# Shaping a minibinder against a MoaD/ThiS family protein

The target, a MoaD/ThiS family protein from a Chloroflexota bacterium: MTVSVRIPRVLRGHTDGQAIVQLQAANMAELLDSLYRDFPSLRESLGGGSEDVLKFTNFFINDTEVVERGGMAAELSDGDTVTILPSMAGGYR

The starting binder, a helical design of 87 residues: QNFSEKEKESEAKIIFKYIKKGLKNGMTPEEIAEFFVEIFDDEDFIELFEYAVKNEDFDENSELRRNEEKVLRFAKKYYKRRKRKKQ

Predicted starting complex, target first:
């Protein structure tokens, strides 16, 4: 599944200035793994692996918050856009 | 400006979800605007925000509308400052 990942402005220092990156993943956990493989410094900024990341970072699959889709196990479809946003109650790095 | 119509609708829903969450959590419109300008690019985000307010399809009271207008006003001010610094 080819998925577009939208990177917030505050994190683009970790993605070589890219606002959108294209990744291959069938679900959110695979997407996170692919993201960290391509941009390792994002791991610290997003709060770590799948068990911890949602404490500090929200993900949207299109317009639906990932926690409403089963969390990091949520399935992705070809052409989906995943938006990465810091939590308003938590922090971002 | 590279948003499709589908992308504009998706981004608009996300924006309003975050405004409602911020207000519910006791954030001021100014604090919410500061959050948005740290996360989103300037002109594209303001355009999306204005699109969302004009095409809002859900029931609103006057206070929510006033808070949304305040968020937009503060965001525009903060983006103007940022544009001067981008160079």
């Amino acid at each position: 599944m080819t998925v577009s990942v939208r990177i917030p402005r505050v994190l683009r220092g970790h993605t070589d200035g890219q606002a959108i990156v294209q990744l291959q993943a069938a679900n959110m956990a695979e997407l996170l793994d692919s993201l960290y493989r391509d941009f390792p410094s994002l791991r610290e900024s997003l709060g770590g692996g799948s068990e911890d990341v949602l404490k500090f970072t929200n993900f949207f699959i299109n317009d639906t918050e990932v926690v409403e889709r089963g969390g990091m196990a949520a399935e992705l479809s070809d052409g989906d856009t995943v938006t990465i946003l810091p939590s308003m109650a938590g922090g971002y790095r | 400006q590279n948003f499709s119509e589908k992308e504009k609708e998706s981004e608009a829903k996300i924006i309003f979800k975050y405004i409602k969450k911020g207000l519910k959590n006791g954030m001021t419109p100014e604090e919410i605007a500061e959050f948005f300008v740290e996360i989103f690019d300037d002109e594209d985000f303001i355009e999306l925000f204005e699109y969302a307010v004009k095409n809002e399809d859900f029931d609103e009271n006057s206070e929510l509308r006033r808070n949304e207008e305040k968020v937009l006003r503060f965001a525009k001010k903060y983006y103007k400052r940022r544009k001067r610094k981008k160079q």

The target site centred on a patch of strand surface formed by Phe60, Leu85 and Pro86, with Met88 in an adjoining loop. Around it lay arginines at positions 6, 9 and 12, and a loop carrying the acidic Asp63 and Glu65. The binder met this surface mainly with its first two helices.

All structures and binding effects described here were computed, and none was measured. Each candidate was made from the best design so far, the reference, and compared with it.

## Helices 1 and 2 across the target's strands

The first candidate combined E11L and L72I, and its predicted interface was plausibly more stable. In helix 1, Glu11 had formed a salt bridge with the target's Arg6, whereas leucine packed against that arginine, whose long aliphatic stem can suit a nonpolar neighbour. Position 72, in helix 4, had no lasting target contact before or after. Position 11 was the likelier cause, though the pair did not separate them. Both replacements entered the reference.

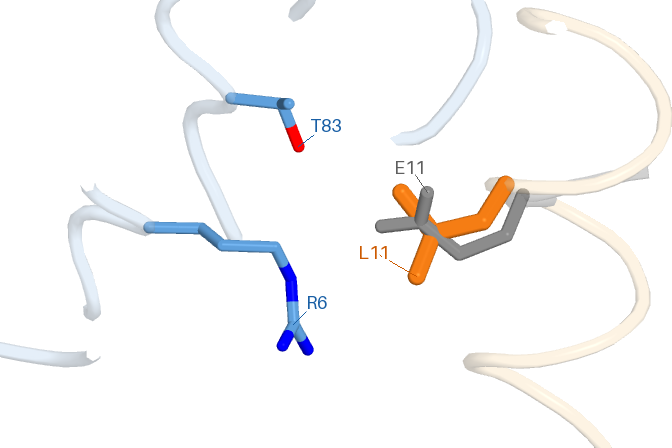
E11L beside the target's Arg6 and Thr83, with the old side chain in gray, the new one in orange and target residues in blue. Only one of the repeated predictions is pictured each time, with dashes for its possible hydrogen bonds; some don't hold up in repeat predictions, and the text doesn't count them.

With I39M, the predicted result was an improvement in binding. Ile39, in helix 2, had rested on the target's Leu85 and Pro86 and made a backbone hydrogen bond with its Arg9. Methionine kept these and also reached Pro8 and Val10, suggesting that a longer, flexible chain filled this nonpolar recess better. Met39 was carried forward.

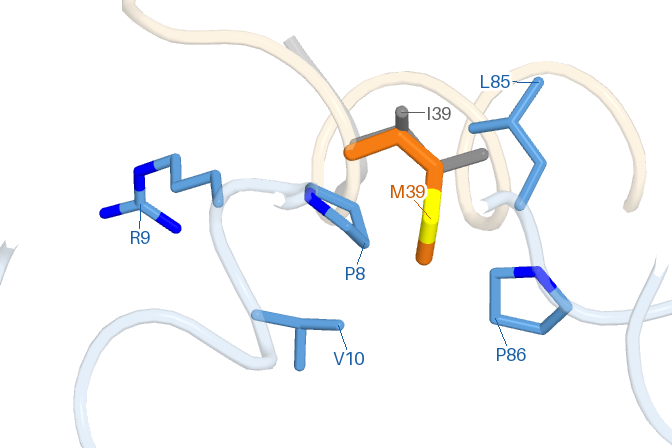
I39M among the target's Pro8, Arg9, Val10, Leu85 and Pro86.

In this model, F35M with V37I appeared to leave the binder worse at binding. Methionine at 35 lay on the target's Pro86 and Met88, as phenylalanine had, and Ile37 made a backbone hydrogen bond to its Arg9, which valine had only grazed. The binder's Met39, however, lost touch with target Val10. Neither replacement was kept.

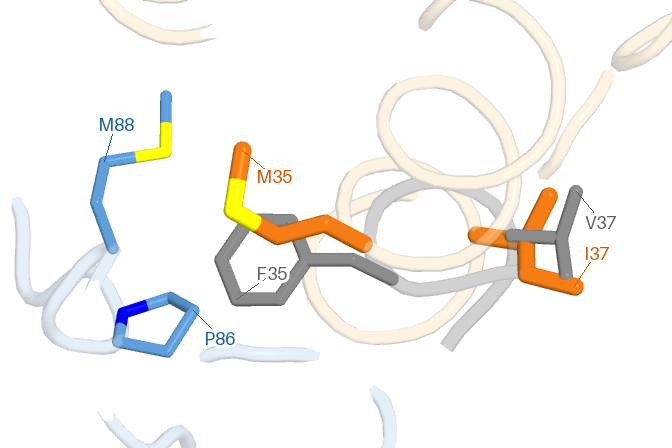
F35M and V37I, with the target's Pro86 and Met88.

The prediction for I14L with R82Q was weaker binding. Leu14, in helix 1, extended isoleucine's contact with the target's Phe60 to Thr83 and Leu85. Gln82, in helix 4, removed a positive charge near the target's Arg9 but gave up packing against it, and the binder's Met39 again left Val10. Any relief of repulsion seemed insufficient, and the pair was dropped without either being singled out.

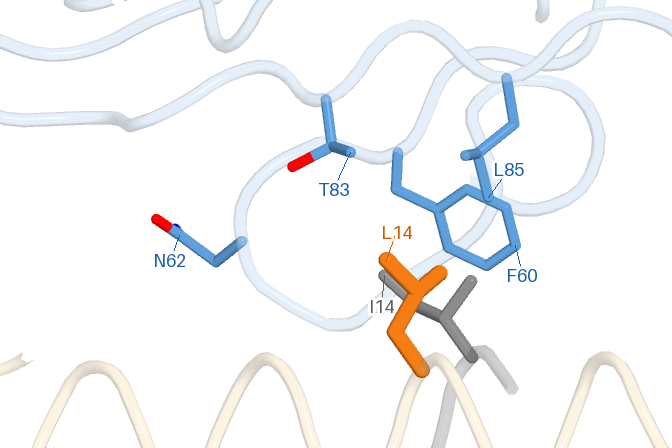
I14L near the target's Phe60, Asn62, Thr83 and Leu85.

The V37I variant, now on its own, was predicted to bind worse. The backbone hydrogen bond to the target's Arg9 reappeared, while the binder's Ser10 stopped packing on target Asp63. These contacts hardly explained the loss, but V37I could have accounted for the earlier result with F35M. Val37 stayed.

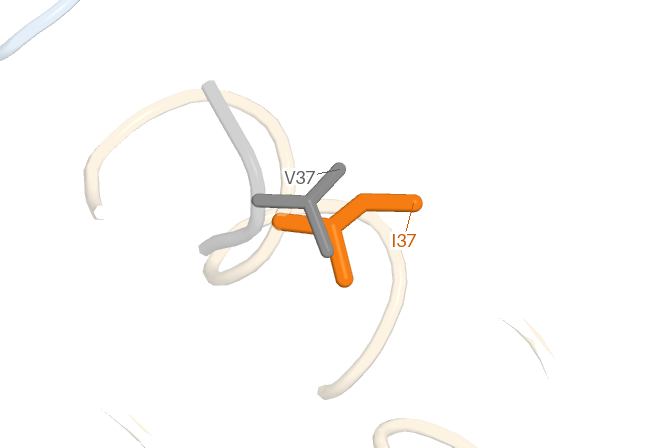
V37I, with no target residue close enough to be drawn.

After E7R, the modelled interface was plausibly far less stable. Glu7, in helix 1, had formed a salt bridge with the target's Arg6; with arginine in its place, the binder could not be positioned with confidence. Turning an attraction into a repulsion was the natural explanation, and Glu7 was retained.

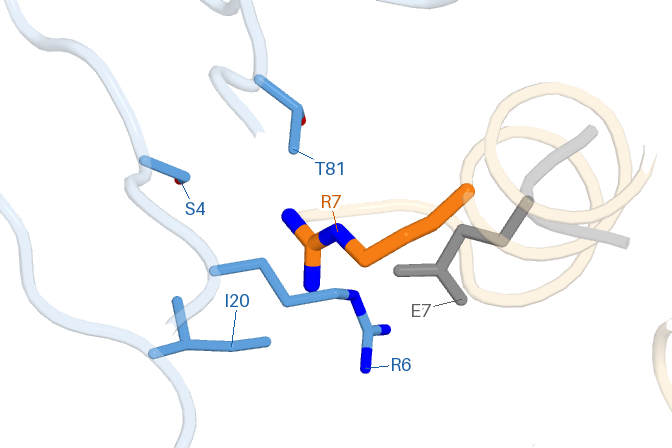
E7R with the target's Ser4, Arg6, Ile20 and Thr81.

Were the binder to take on M39F, the expected result would be a loss of binding. Phenylalanine kept the target's Pro8 and Pro86 and the backbone bond with Arg9, but lost Val10 and Leu85. A rigid ring presumably could not follow the recess as methionine had, so Met39 remained.

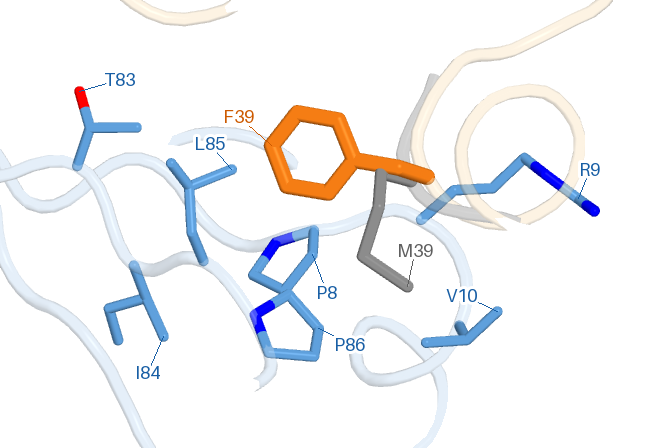
M39F amid the target's Pro8, Arg9, Val10, Leu85 and Pro86.

## The binder's contacts with the Met88 and Glu65 loops

In the model, Y18M appeared to make the binder better at binding. Tyr18, in helix 1, had hydrogen-bonded to the target's Asn58 and the backbone of Leu85 and Pro86. Methionine gave up those bonds but still packed on Asn58, Phe60, Leu85 and Met88, and the binder's Ile32 regained a contact with Met88 that it had lost with I39M. Nonpolar fit apparently mattered more here than a hydroxyl group. This candidate became the reference.

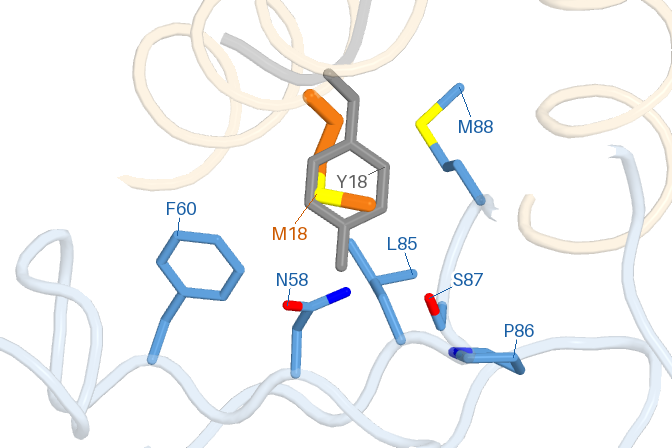
Y18M with the target's Asn58, Phe60, Leu85, Pro86 and Met88.

K21E with N25Q greatly weakened predicted binding. Lys21, in helix 1, had paired with the target's Glu65; glutamate found no steady partner, and Gln25 merely brushed target Ala89. The whole binder shifted, and despite some new contacts, its Leu11 left Arg6 and its Lys13 lost the salt bridge to Asp63. Charge reversal beside an acidic loop was the probable cause, although it was not tested alone. Both were discarded.

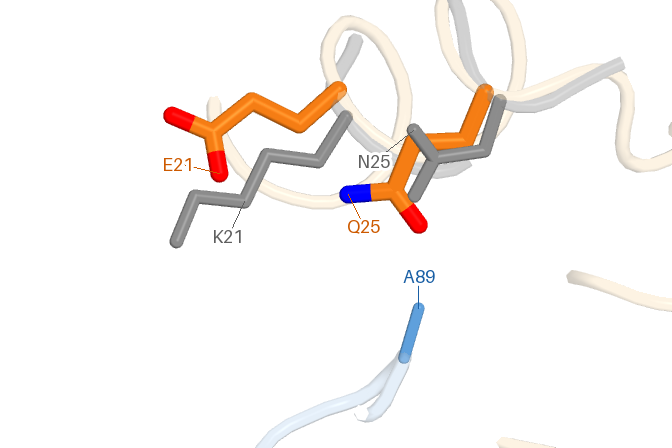
K21E and N25Q near the target's Ala89, with the old binder laid onto the new pose.

The F16M variant was computed to bind better. Neither side chain at this helix 1 position made a steady target contact. Elsewhere, though, the binder's Met27, Phe35 and Phe36 gained packing on the target's Ala89, Ser87 and Met88, respectively. I would infer an indirect effect, perhaps a resettling of the helices against that loop. Met16 joined the reference.

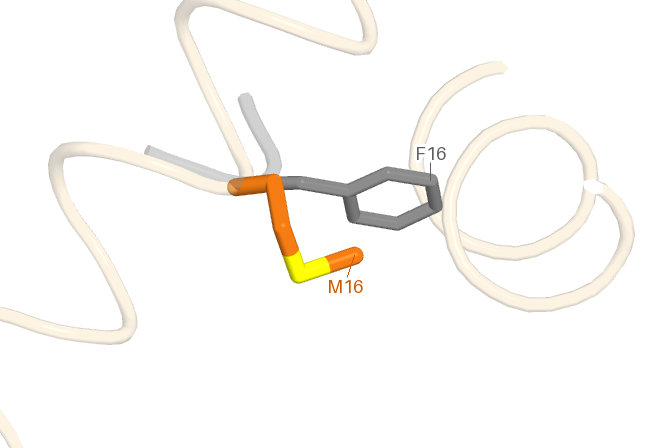
F16M, with no target residue near enough to be shown.

## Helix 1 between the target's Arg6 and Asp63

The predicted interface after E7Y was plausibly much less stable. Tyrosine packed on the target's Arg6 and Ile20 and made a backbone hydrogen bond to Arg6, but the salt bridge was gone, as was the packing of binder Phe35 on Ser87 and binder Arg82 on Arg9. Taken with E7R, this suggested that the negative charge was what counted. Glu7 stayed.

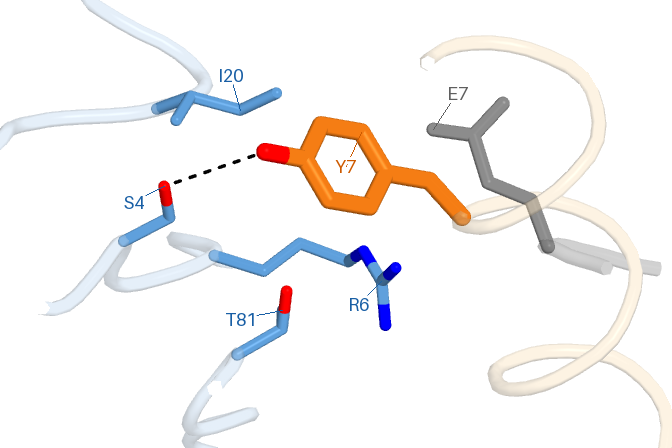
E7Y beside the target's Ser4, Arg6, Ile20 and Thr81.

With S10N, the expected result was essentially no change in binding. Serine had only skimmed the target's Asn62 and Asp63. Asparagine packed on both, but the binder's Ile14 lost its contact with Asp63, perhaps cancelling any gain. The reference kept Ser10.

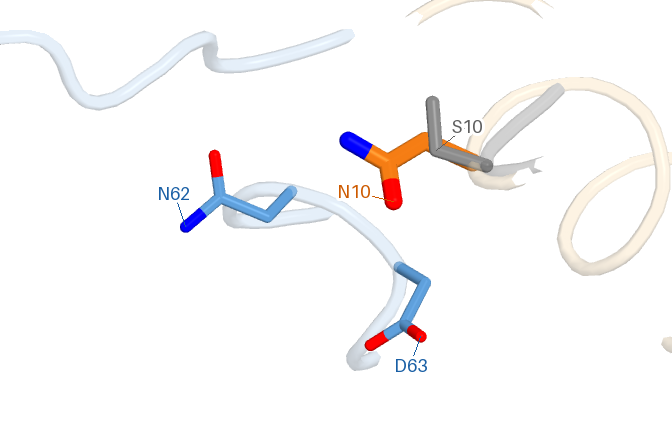
S10N next to the target's Asn62 and Asp63.

In this model, I14M appeared to leave the binder far worse at binding. Isoleucine had sat on the target's Phe60, Asp63 and Thr83; methionine traded Asp63 for Leu85, and the binder's Asp41 gained a salt bridge to target Arg9. The contacts did not explain so large a loss. Since the Leu14 candidate had also reached Leu85 and fared worse, isoleucine's compact, β-branched shape may have suited this spot. It was retained.

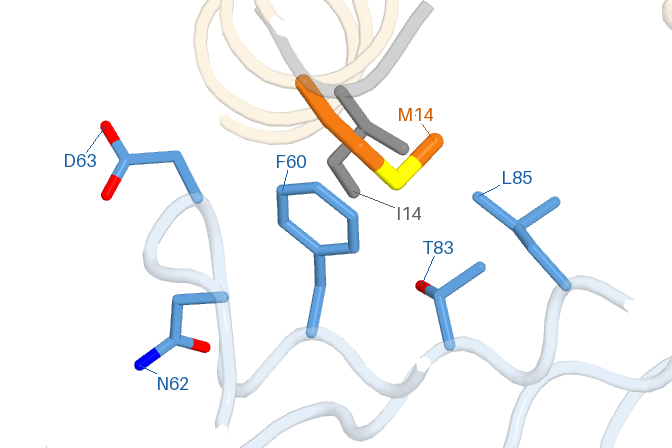
I14M with the target's Phe60, Asn62, Asp63, Thr83 and Leu85.

The computed effect of L11F was a marked weakening of binding. Phenylalanine packed on the target's Arg6 as leucine had, but distant contacts disappeared: binder Met27 with Ala89, Phe35 with Ser87, and Glu38 in its salt bridge with Arg9. The bulkier ring may have nudged the binder off its seat, and it was not adopted.

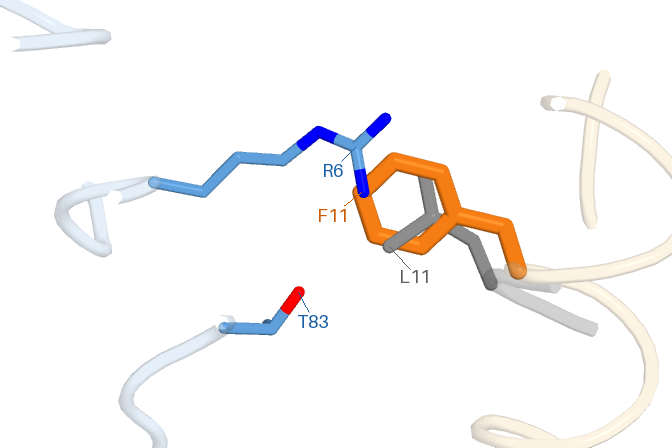
L11F against the target's Arg6 and Thr83.

## Binder contacts around the rim of the site

The I32L variant was predicted to bind about as well. Ile32, in helix 2, had packed on the target's Met88, which leucine scarcely reached, and the binder's Phe35 and Phe36 lost their contacts with Ser87 and Met88, respectively. Those contacts therefore seemed not to be decisive by themselves. Ile32 stayed.

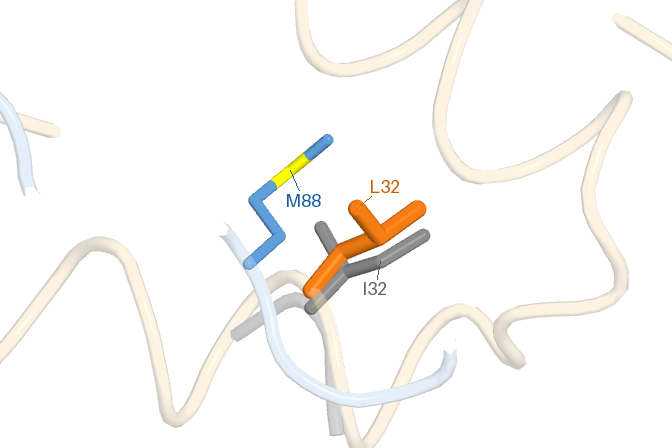
I32L beside the target's Met88.

After the reversion L11E, the modelled interface was plausibly far less stable. Glutamate packed on the target's Arg6, restored the salt bridge and hydrogen-bonded to Thr83, while binder Met27 and Phe35 lost Ala89 and Ser87. Perhaps these polar bonds did not repay the cost of stripping water from a carboxylate. With Ile72 still present, this comparison isolated the advantage of Leu11, which was kept.

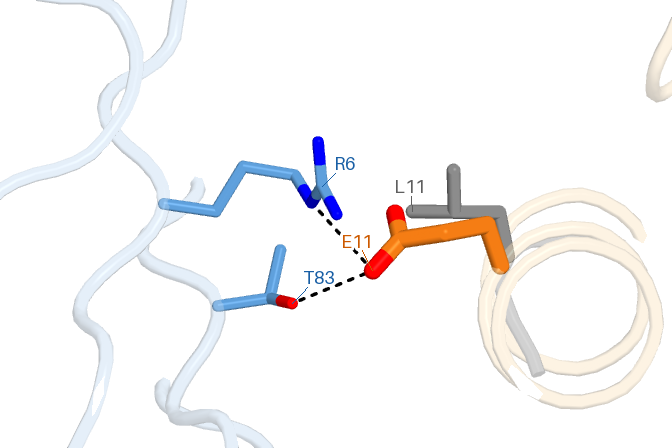
L11E with the target's Arg6 and Thr83.

Were the binder to take on K17L, predicted binding would be about the same. Lys17, in helix 1, had hydrogen-bonded to the backbone of the target's Asp63, whereas leucine packed on Phe60 and Glu65. The exchange appeared roughly even, and the reference was unchanged.

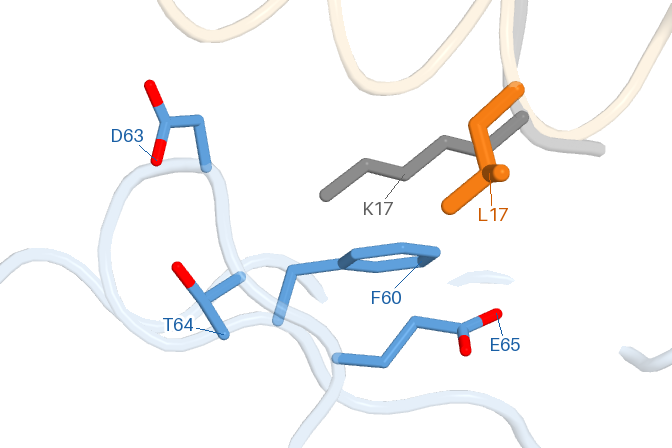
K17L near the target's Phe60, Asp63, Thr64 and Glu65.

## What this target wants from a binder

The best design carried E11L, F16M, Y18M, I39M and L72I. It was predicted to bind far better than the start, with a confidently modelled interface.

Its sequence: QNFSEKEKESLAKIIMKMIKKGLKNGMTPEEIAEFFVEMFDDEDFIELFEYAVKNEDFDENSELRRNEEKVIRFAKKYYKRRKRKKQ

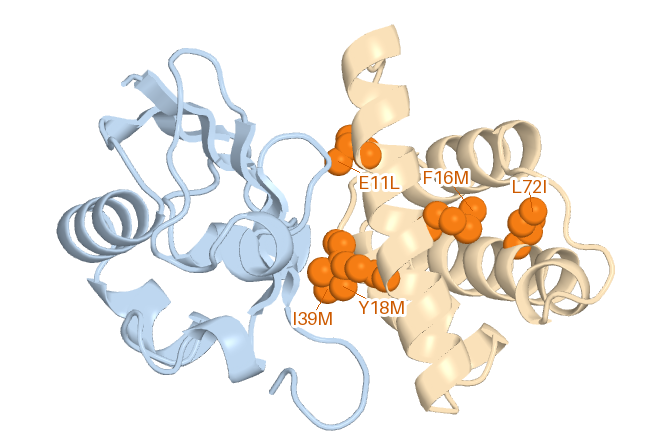
The final complex, with the target in pale blue, the binder in pale orange and side chains that differ from the start as orange spheres.

The predictions favored a nonpolar centre of well-fitted aliphatic side chains: binder Leu11 against the target's Arg6, Ile14 on Phe60, Met18 across Phe60, Leu85 and Met88, and Met39 between Pro8, Val10, Leu85 and Pro86. Met16 seemed to help from outside the interface, while the contribution of Ile72 remained unknown.

At the edges they favored complementary charge, most clearly binder Glu7 opposite Arg6 and probably Lys21 opposite Glu65. The binder's Lys13, Glu38 and Asp41 also paired with target Asp63, Arg9 and Arg12, but were never varied. Binder positions 10, 17 and 32 tolerated the replacements tried.

The predictions argued against aromatic rings at binder positions 7, 11, 18 and 39, glutamate at 11, methionine at 14, isoleucine at 37, and reversing the charges that faced Arg6 or, less certainly, Glu65. Extra contacts or hydrogen bonds alone were a poor guide, and the models generally preferred a side chain whose shape and charge suited its place.